# Mutating a nanobody against a Treponema pectinovorum DUF4406 protein

The binder covered a largely helical surface of the DUF4406 domain-containing protein from Treponema pectinovorum, where aromatic and valine side chains lay beside glutamates. It was a 120-residue nanobody (VHH). All structures and binding changes described here were computed, and none was confirmed by measurement.

Target sequence: MKIYIAGKISGNPCYKDDFNLAEKELTALGHSVMNPAWLKDGREFSWKDYMTASRGMQEVCDAVFFIEGWQTSKGAQKEFVFAVESEQKIFFNIHEVPQCTPNEKTAG

Starting binder: EVQLVESGGGLVQAGGSLRLSCAASGFTLSKRSMYWYRQAPGKEREWVAAILRDGTTFYADSVKGRFTISRDNSKNTVYLQMNSLKPEDTAVYYCNVVRLLRGGDLEFYWGQGTQVTVSS

A model of the two together, with the target as the first chain:
């Protein structure tokens, strides 16, 4: 599956570690990942610019993986509503995520 | 035409309870996810709770364990049971349904809101 990672960024100084760990775990299960922690900090880019870019990352995915603590994040709350309304699969812990096998890839 | 009408708000002392209702018309409630939001004076509207089409529920951390979202499909009505109320819960409460448009945009439908005031 193509999986977008969502979670608390503002007020979480360790957010890159959390997001990158989730990426490693999902990749180990054979999934392709969109990780908003890849986006470089740029002095000229606003918070709104990053939210716009990350929405594009979410929209191309089949599923969203929510890191523990996401419920306190307004950005992640919006991503949750989009996931529900666009019928993306929603996962809250790695044990819920199935193993991806090569036979499940249709585009590859 | 989608319409949402909230009721059940009022003045209550801290530690008290209220049950909000949201009567829906123009769509079948059982086929939609429904949401509660709230807006305190001078603040942005914030998400409070969701009930998905399959009945699964989710809550903001600030209300988890105190608030319960439910629905009655026969009355096309969503409820928010609010227990152990705190002054910080003072806000206008809105119920909400969302429609996904072509192109991926979300269209939000809001009720008029119902005022909840929690005194200490």
């Amino acid at each position: 599956m193509k999986i977008y990672i969502a979670g608390k960024i503002s007020g979480n100084p360790c957010y890159k570690d959390d997001f990158n760990l989730a990426e490693k775990e999902l990749t180990a299960l054979g999934h392709s990942v969109m990780n908003p922690a890849w986006l470089k900090d740029g002095r000229e880019f606003s918070w709104k610019d990053y939210m716009t870019a990350s929405r594009g990352m979410q929209e191309v995915c089949d599923a969203v993986f929510f890191i523990e603590g996401w419920q306190t994040s307004k950005g992640a709350q919006k991503e949750f509503v989009f996931a529900v309304e666009s019928e993306q699969k929603i996962f809250f812990n790695i044990h819920e995520v199935p193993q991806c096998t090569p036979n499940e890839k249709t585009a590859g | 035409e989608v319409q949402l009408v909230e009721s059940g708000g009022g003045l209550v002392q801290a530690g008290g309870s209220l049950r909000l209702s949201c009567a829906a018309s123009g769509f079948t409630l059982s086929k939609r996810s429904m949401y509660w939001y709230r807006q305190a004076p001078g603040k942005e509207r914030e998400w409070v709770a969701a009930i998905l089409r399959d009945g699964t529920t989710f809550y903001a951390d600030s209300v988890k364990g105190r608030f319960t979202i439910s629905r009655d499909n026969s009355k096309n009505t969503v409820y928010l049971q609010m227990n152990s109320l705190k002054p910080e819960d003072t806000a206008v409460y809105y119920c909400n349904v969302v429609r996904l448009l072509r192109g991926g945009d979300l269209e939000f439908y809001w009720g008029q809101g119902t005022q909840v005031t929690v005194s200490s």

Numbering runs sequentially along each chain and follows no antibody scheme. Mutations always refer to the binder.

At the start, the binder's CDR1 and CDR3 met the target's helical Val81 and Glu85. CDR2 covered Phe80 and Val84 on the helix and the loop residues Glu87 and Phe92, while the framework rested on Trp70 and Gln77.

## Design 1: V98M

The binder's Val98, in CDR3, packed against the target's Val81 and Glu85. With the starting design as reference, predicted affinity decreased sharply following V98M. No reliable pose emerged, possibly because the longer methionine did not fit against the helix. Val98 stayed.

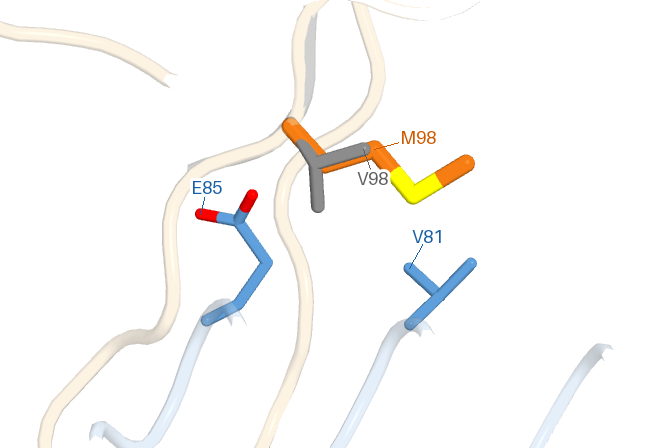
V98M laid onto the earlier pose, with the old side chain in gray, the new one in orange and the target's Val81 and Glu85 in blue. Dashes in these pictures mark polar contacts in a single prediction; the discussion ignores those that don't recur across predictions.

## Design 2: F108R

The binder's Phe108, also in CDR3, lay against the target's Val81. When F108R was modeled, the complex was about as stable as before. Arginine only grazed Val81, while the binder's Glu44 gained a salt bridge to the target's Lys74. The ring seemed dispensable, though the new bridge may have offset its loss. The starting design remained the best so far.

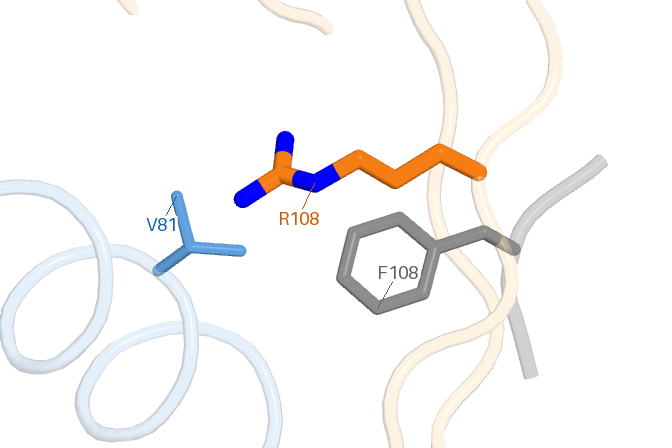
F108R beside the target's Val81.

## Design 3: T28A+R53K+F58L+L106F

The binder's Thr28 in CDR1 had no lasting target contact. In CDR2, Arg53 formed a salt bridge with the target's Glu87, and Phe58 packed against Phe80 and Phe92. Leu106 in CDR3 touched the target's Val81, Phe82 and Glu85. Together, the mutations improved predicted binding, and all four were carried forward.

Ala28 stayed clear of the target, and Lys53 only brushed Glu87. Leu58 kept both aromatic partners, Phe106 covered Val81 and Phe82, and the binder's Trp47 gained a backbone-to-backbone hydrogen bond with the target's Gln71. A better nonpolar fit may have outweighed the lost salt bridge, but this design could not apportion credit.

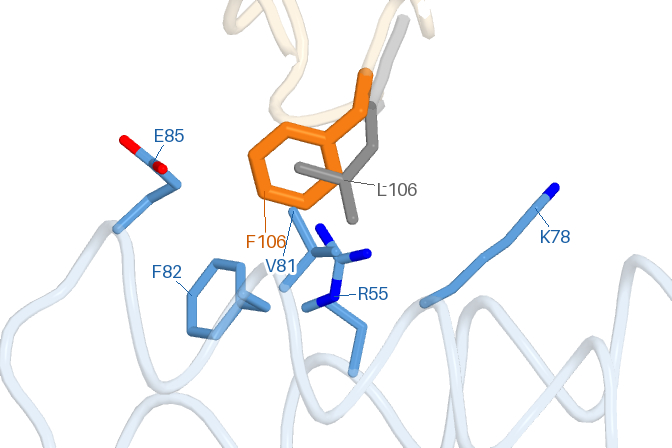
L106F, with the old binder laid onto the new pose, near the target's Arg55, Lys78, Val81, Phe82 and Glu85.

## Design 4: A50S+L52F+V98Q+F108L

In the binder's CDR2, Ala50 touched the target's Phe80 and Leu52 touched Val84. In CDR3, Val98 and Phe108 both met the target's Val81, with Val98 also against Glu85. In the model, this mutant looked like a large step backward from design 3.

The binder sat differently. Ser50 stayed on the target's Phe80, but Phe52 moved to Trp70, Phe80 and Phe92, and Leu108 to Glu87. Gln98 reached Lys89 and Ile90, hydrogen-bonding to the latter's backbone. The combination apparently disrupted the original fit, and it was dropped.

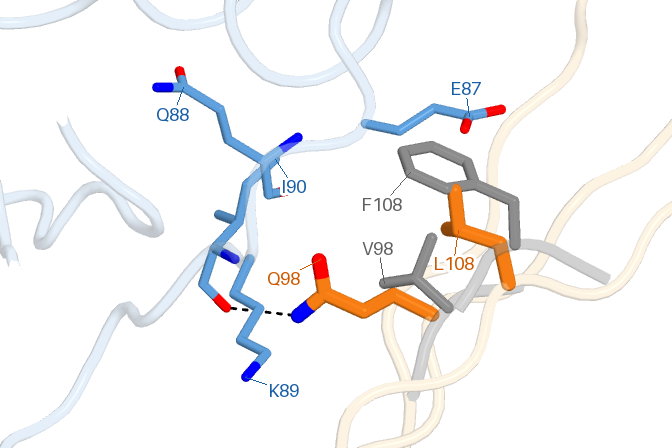
V98Q and F108L, with the old binder laid onto the new pose, near the target's Glu87, Gln88, Lys89 and Ile90.

## Design 5: L58F

The binder's Leu58 packed against the target's Phe80 and Phe92. L58F restored the starting residue, and predicted affinity fell. The ring kept both partners and added Ile90 on a target strand, so more contact did not mean a better fit. Leucine, which was retained, probably matched this nonpolar patch better and may have contributed to the gain in design 3.

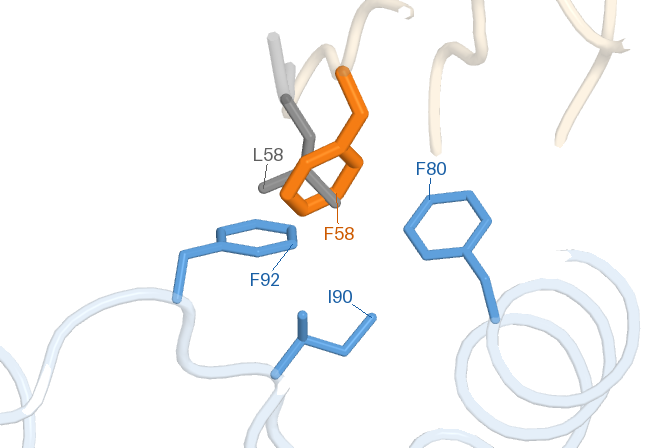
L58F beside the target's Phe80, Ile90 and Phe92.

## Design 6: S33Y

The binder's Ser33, in CDR1, made only glancing contact with the target's Val84 and Glu85. The predicted effect of S33Y on affinity was strongly detrimental. The binder could not be placed with confidence, suggesting too little room for a ring beside the helix. Ser33 stayed.

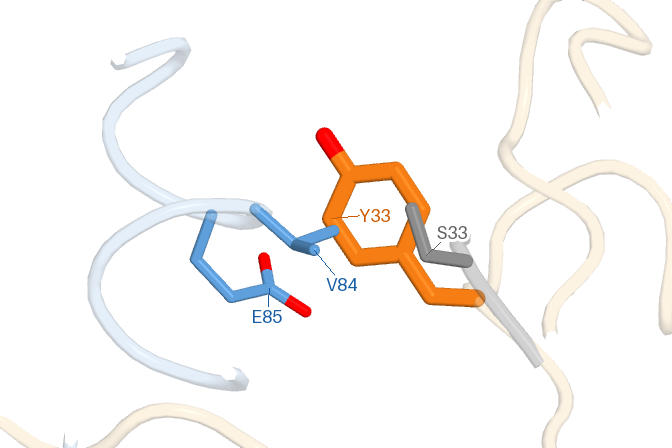
S33Y near the target's Val84 and Glu85.

## Design 7: Y35W+K53E+F106I+F108V

The binder's Tyr35, in CDR1, packed against the target's Phe80, Val81 and Val84 and hydrogen-bonded to Glu85. Lys53 brushed the target's Glu87, Phe106 covered Val81 and Phe82, and Phe108 touched Val81. Relative to design 3, predicted affinity decreased greatly.

In a changed pose, Trp35 kept the nonpolar contacts without the hydrogen bond. Ile106 shifted to the target's Val84 and Glu87, while Glu53 and Val108 had no stable partners. The missing bond and charge repulsion from Glu87 were both plausible causes, but neither was isolated. None of these mutations was kept.

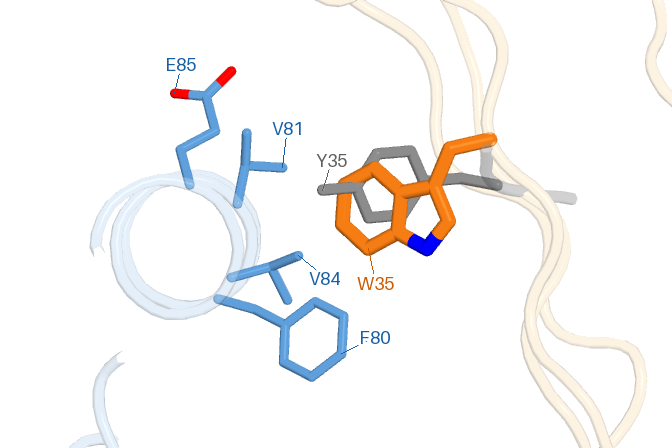
Y35W beside the target's Phe80, Val81, Val84 and Glu85.

## Design 8: Y59F

The binder's Tyr59, in CDR2, only skimmed the target's Phe92. When Y59F was modeled, the complex was stabilized, making this the best design so far. Phe59 skimmed the same residue, and the binder's Phe108 no longer packed against the target's Val81. The contacts did not explain why removing the hydroxyl helped.

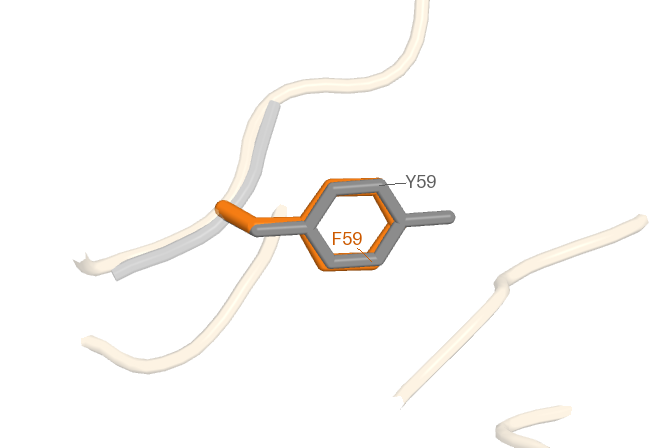
Y59F, with no target residue close enough to be drawn.

## Design 9: L58D

The binder's Leu58 still rested on the target's Phe80 and Phe92. The bottom line on L58D was far poorer predicted binding than design 8. No dependable pose was found. Aspartate presumably offered little nonpolar surface and paid a penalty for shedding water against two aromatic rings. The mutation was dropped.

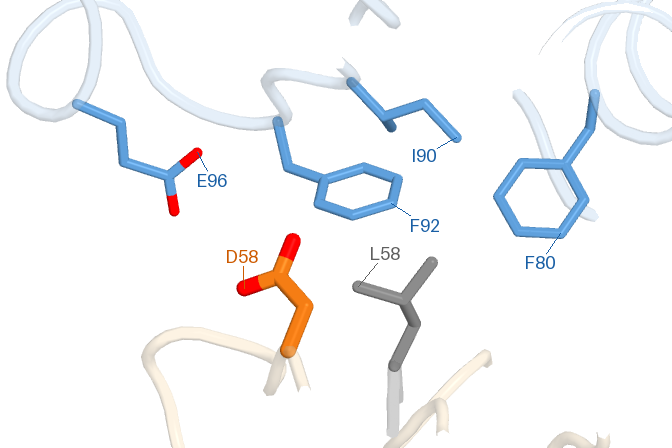
L58D near the target's Phe80, Ile90, Phe92 and Glu96.

## Design 10: L58Y

L58Y replaced the same leucine, on the target's Phe80 and Phe92, with tyrosine. The modeled mutant looked like a major step backward. Like phenylalanine, Tyr58 also reached the target's Ile90. The binder's Glu44 lost a salt bridge to the target's Lys8, and its Asp61 moved away from the like-charged Glu68. A bulky ring may have shifted the framework, and the compact, nonpolar leucine stayed.

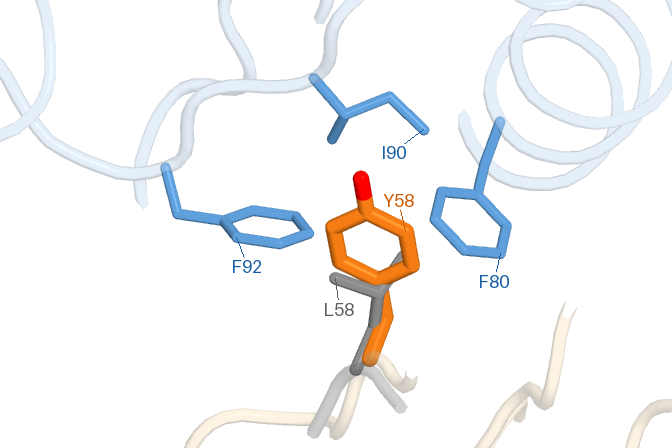
L58Y beside the target's Phe80, Ile90 and Phe92.

## Design 11: V98I

The binder's Val98 contacted the target's Val81 and Glu85. V98I lengthened it by one carbon, and predicted affinity fell steeply. Ile98 kept only Val81. Three framework residues also lost their target partners: Tyr37 left Gln77, Glu44 left Lys8, and Glu46 left Thr72. As with methionine, added bulk seemed to keep the binder from seating properly, so valine remained.

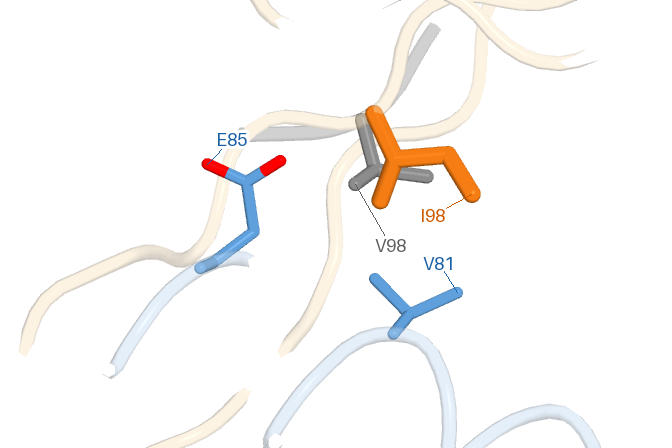
V98I near the target's Val81 and Glu85.

## Design 12: A50M

The binder's Ala50 set its methyl group against the target's Phe80. The computed effect of A50M on affinity was severely detrimental. No credible pose resulted, probably because a long side chain could not fit where the surfaces already met. Ala50 stayed.

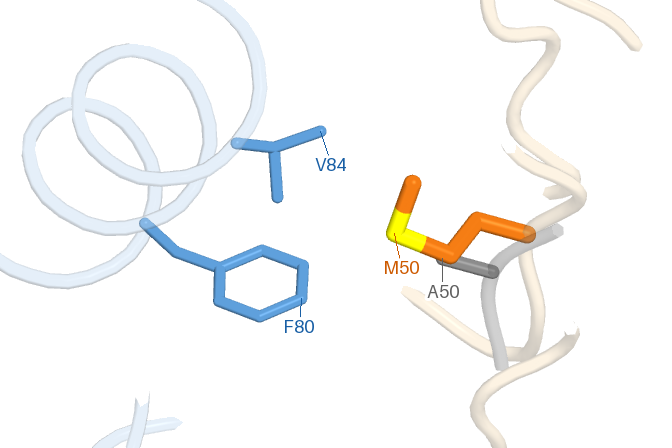
A50M near the target's Phe80 and Val84.

## Design 13: Y35H

The binder's Tyr35 spanned the target's Phe80, Val81 and Val84, with a hydrogen bond to Glu85. Following Y35H, predicted affinity decreased markedly from that of design 8. The pose was left uncertain. Histidine is shorter and more polar, and likely could not both cover the patch and reach the glutamate, a pairing that tryptophan had also missed. Tyrosine was retained.

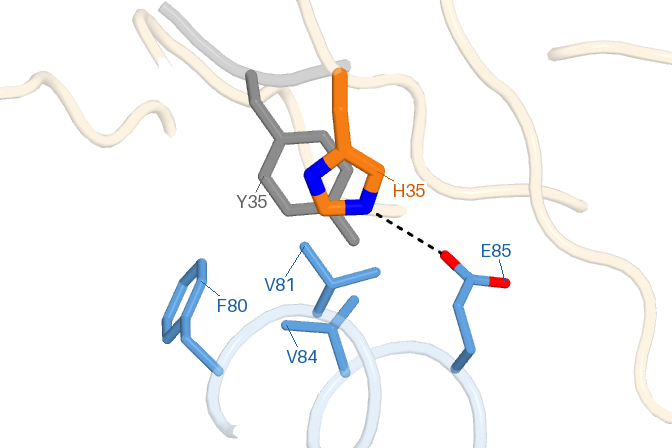
Y35H near the target's Phe80, Val81, Val84 and Glu85.

## Design 14: F108Y

By this stage, the binder's Phe108 only grazed the target's Lys78. When F108Y was modeled, the complex was stabilized, and this became the best design so far.

Tyr108 lightly touched Lys78 and Val81. Elsewhere, the binder's Lys53 formed a salt bridge with the target's Glu87, and Phe106 added contact with Glu85. The benefit may therefore have been indirect. The tolerance of both tyrosine and arginine suggested an edge position that could accept polar groups.

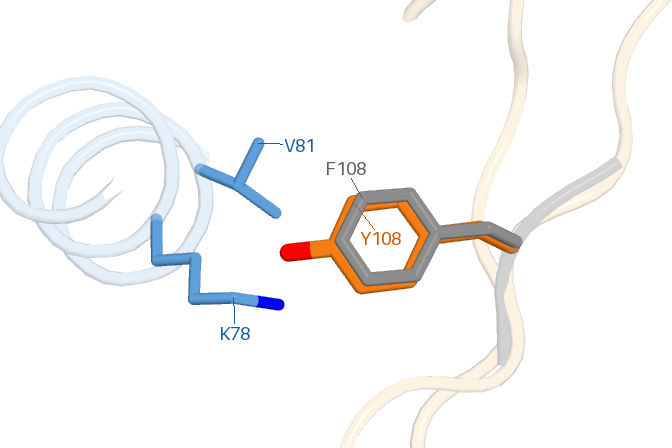
F108Y near the target's Lys78 and Val81.

## Design 15: F106I

The binder's Phe106 now covered the target's Val81, Phe82 and Glu85. F106I gave much poorer predicted binding than design 14.

Ile106 kept Val81 and Phe82 but lost Glu85, while the binder's Leu100 came against Phe82 and Glu85. The framework contacts with the target's Gln77, Lys8 and Thr72 disappeared. A broad ring probably seated CDR3 on the helix better than a smaller, beta-branched side chain could, and Phe106 stayed.

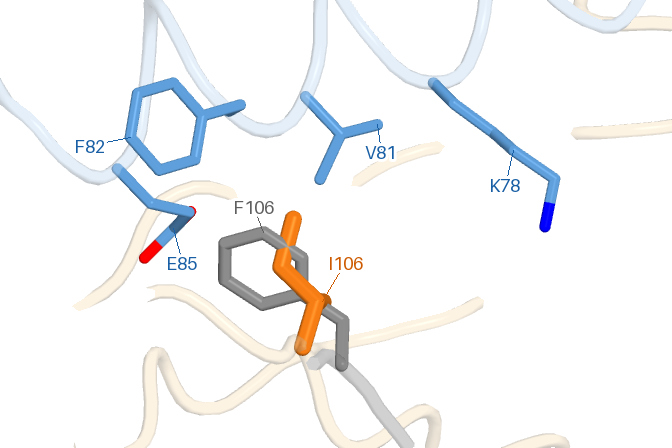
F106I near the target's Lys78, Val81, Phe82 and Glu85.

## Design 16: Y35N+L58F+G104N+Y108L

The binder's Tyr35 held the target's Phe80, Val81, Val84 and Glu85, and Leu58 lay on Phe80 and Phe92. In CDR3, Gly104 made a backbone hydrogen bond to the target's Arg55, and Tyr108 brushed Lys78 and Val81. Computationally, the mutant looked like a substantial step backward.

It had no trustworthy pose and was dropped. L58F had already been unfavorable alone, and asparagine was unlikely to replace the packing of Tyr35, but the individual effects could not be separated.

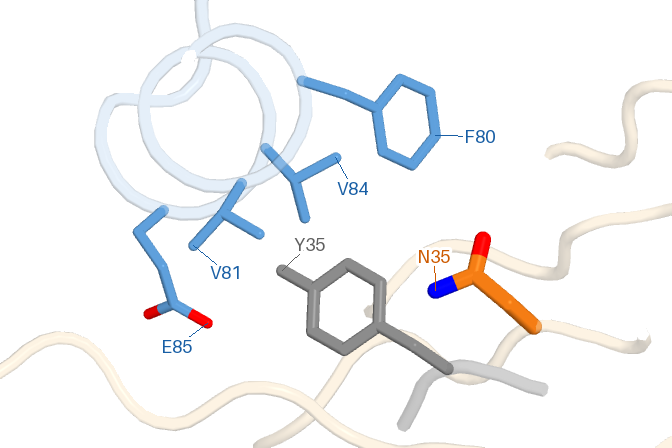
Y35N near the target's Phe80, Val81, Val84 and Glu85.

## Design 17: S33N

The binder's Ser33 lay just within reach of the target's Val84 and Glu85. With S33N, predicted affinity fell far below that of design 14.

Asn33 packed against Val84 and hydrogen-bonded to Glu85, and the binder's Leu100 gained contact with the target's Phe82. However, the framework again lost its hold on Gln77, Lys8 and Thr72. Taken with S33Y, this suggested that a larger residue here unseated the binder, even when it made good local contacts. Serine was kept.

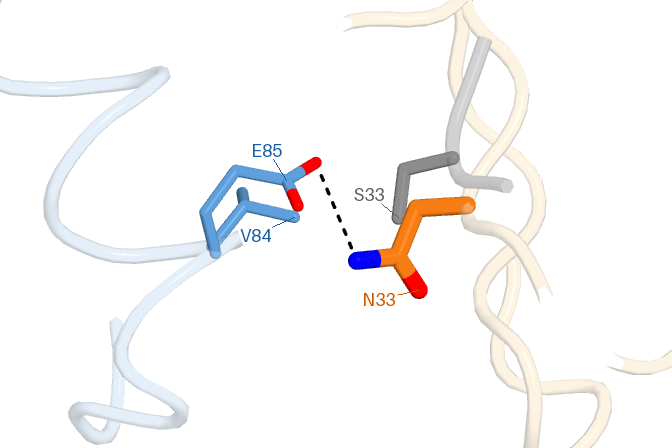
S33N beside the target's Val84 and Glu85.

## The resulting binder

Design 14 was the best overall, carrying T28A+R53K+F58L+Y59F+L106F+F108Y. It was predicted to bind far better than the starting design, with a confidently modeled interface.

Final binder: EVQLVESGGGLVQAGGSLRLSCAASGFALSKRSMYWYRQAPGKEREWVAAILKDGTTLFADSVKGRFTISRDNSKNTVYLQMNSLKPEDTAVYYCNVVRLLRGGDFEYYWGQGTQVTVSS

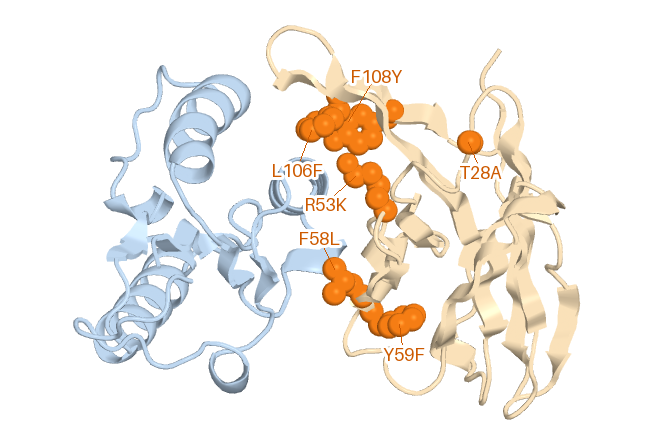
The whole final complex, with the target in pale blue, the binder in pale orange and the side chains that differ from the start as orange spheres.

## What the target wants from a binder

The predictions favored a close nonpolar fit over the target's Phe80, Val81, Phe82, Val84 and Phe92. On the binder, this meant tyrosine at 35 to combine packing with a hydrogen bond to Glu85, leucine at 58 against the aromatic pair, and phenylalanine at 106 along the helix. Ser33, Ala50 and Val98 were best left small, and Leu52 covered the target's Val84. At the margins, Phe59 and Tyr108 were preferred despite little direct contact.

In the favored pose, the binder's Lys53 paired with the target's Glu87, and its Gly104 backbone bonded to Arg55. The framework contributed too. Trp47 packed against the target's Trp70, Phe80 and Phe92 and bonded to the Gln71 backbone. Tyr37 and Arg45 met the target's Gln77, Glu46 met Thr72, and Glu44 paired with Lys8.

The predictions argued against enlarging binder positions 33, 50 or 98, placing a ring or an acidic residue at 58, and giving up Tyr35 or Phe106. They also argued against judging a mutation by its own contacts, since added local contact sometimes came with lost framework contacts and much weaker predicted binding.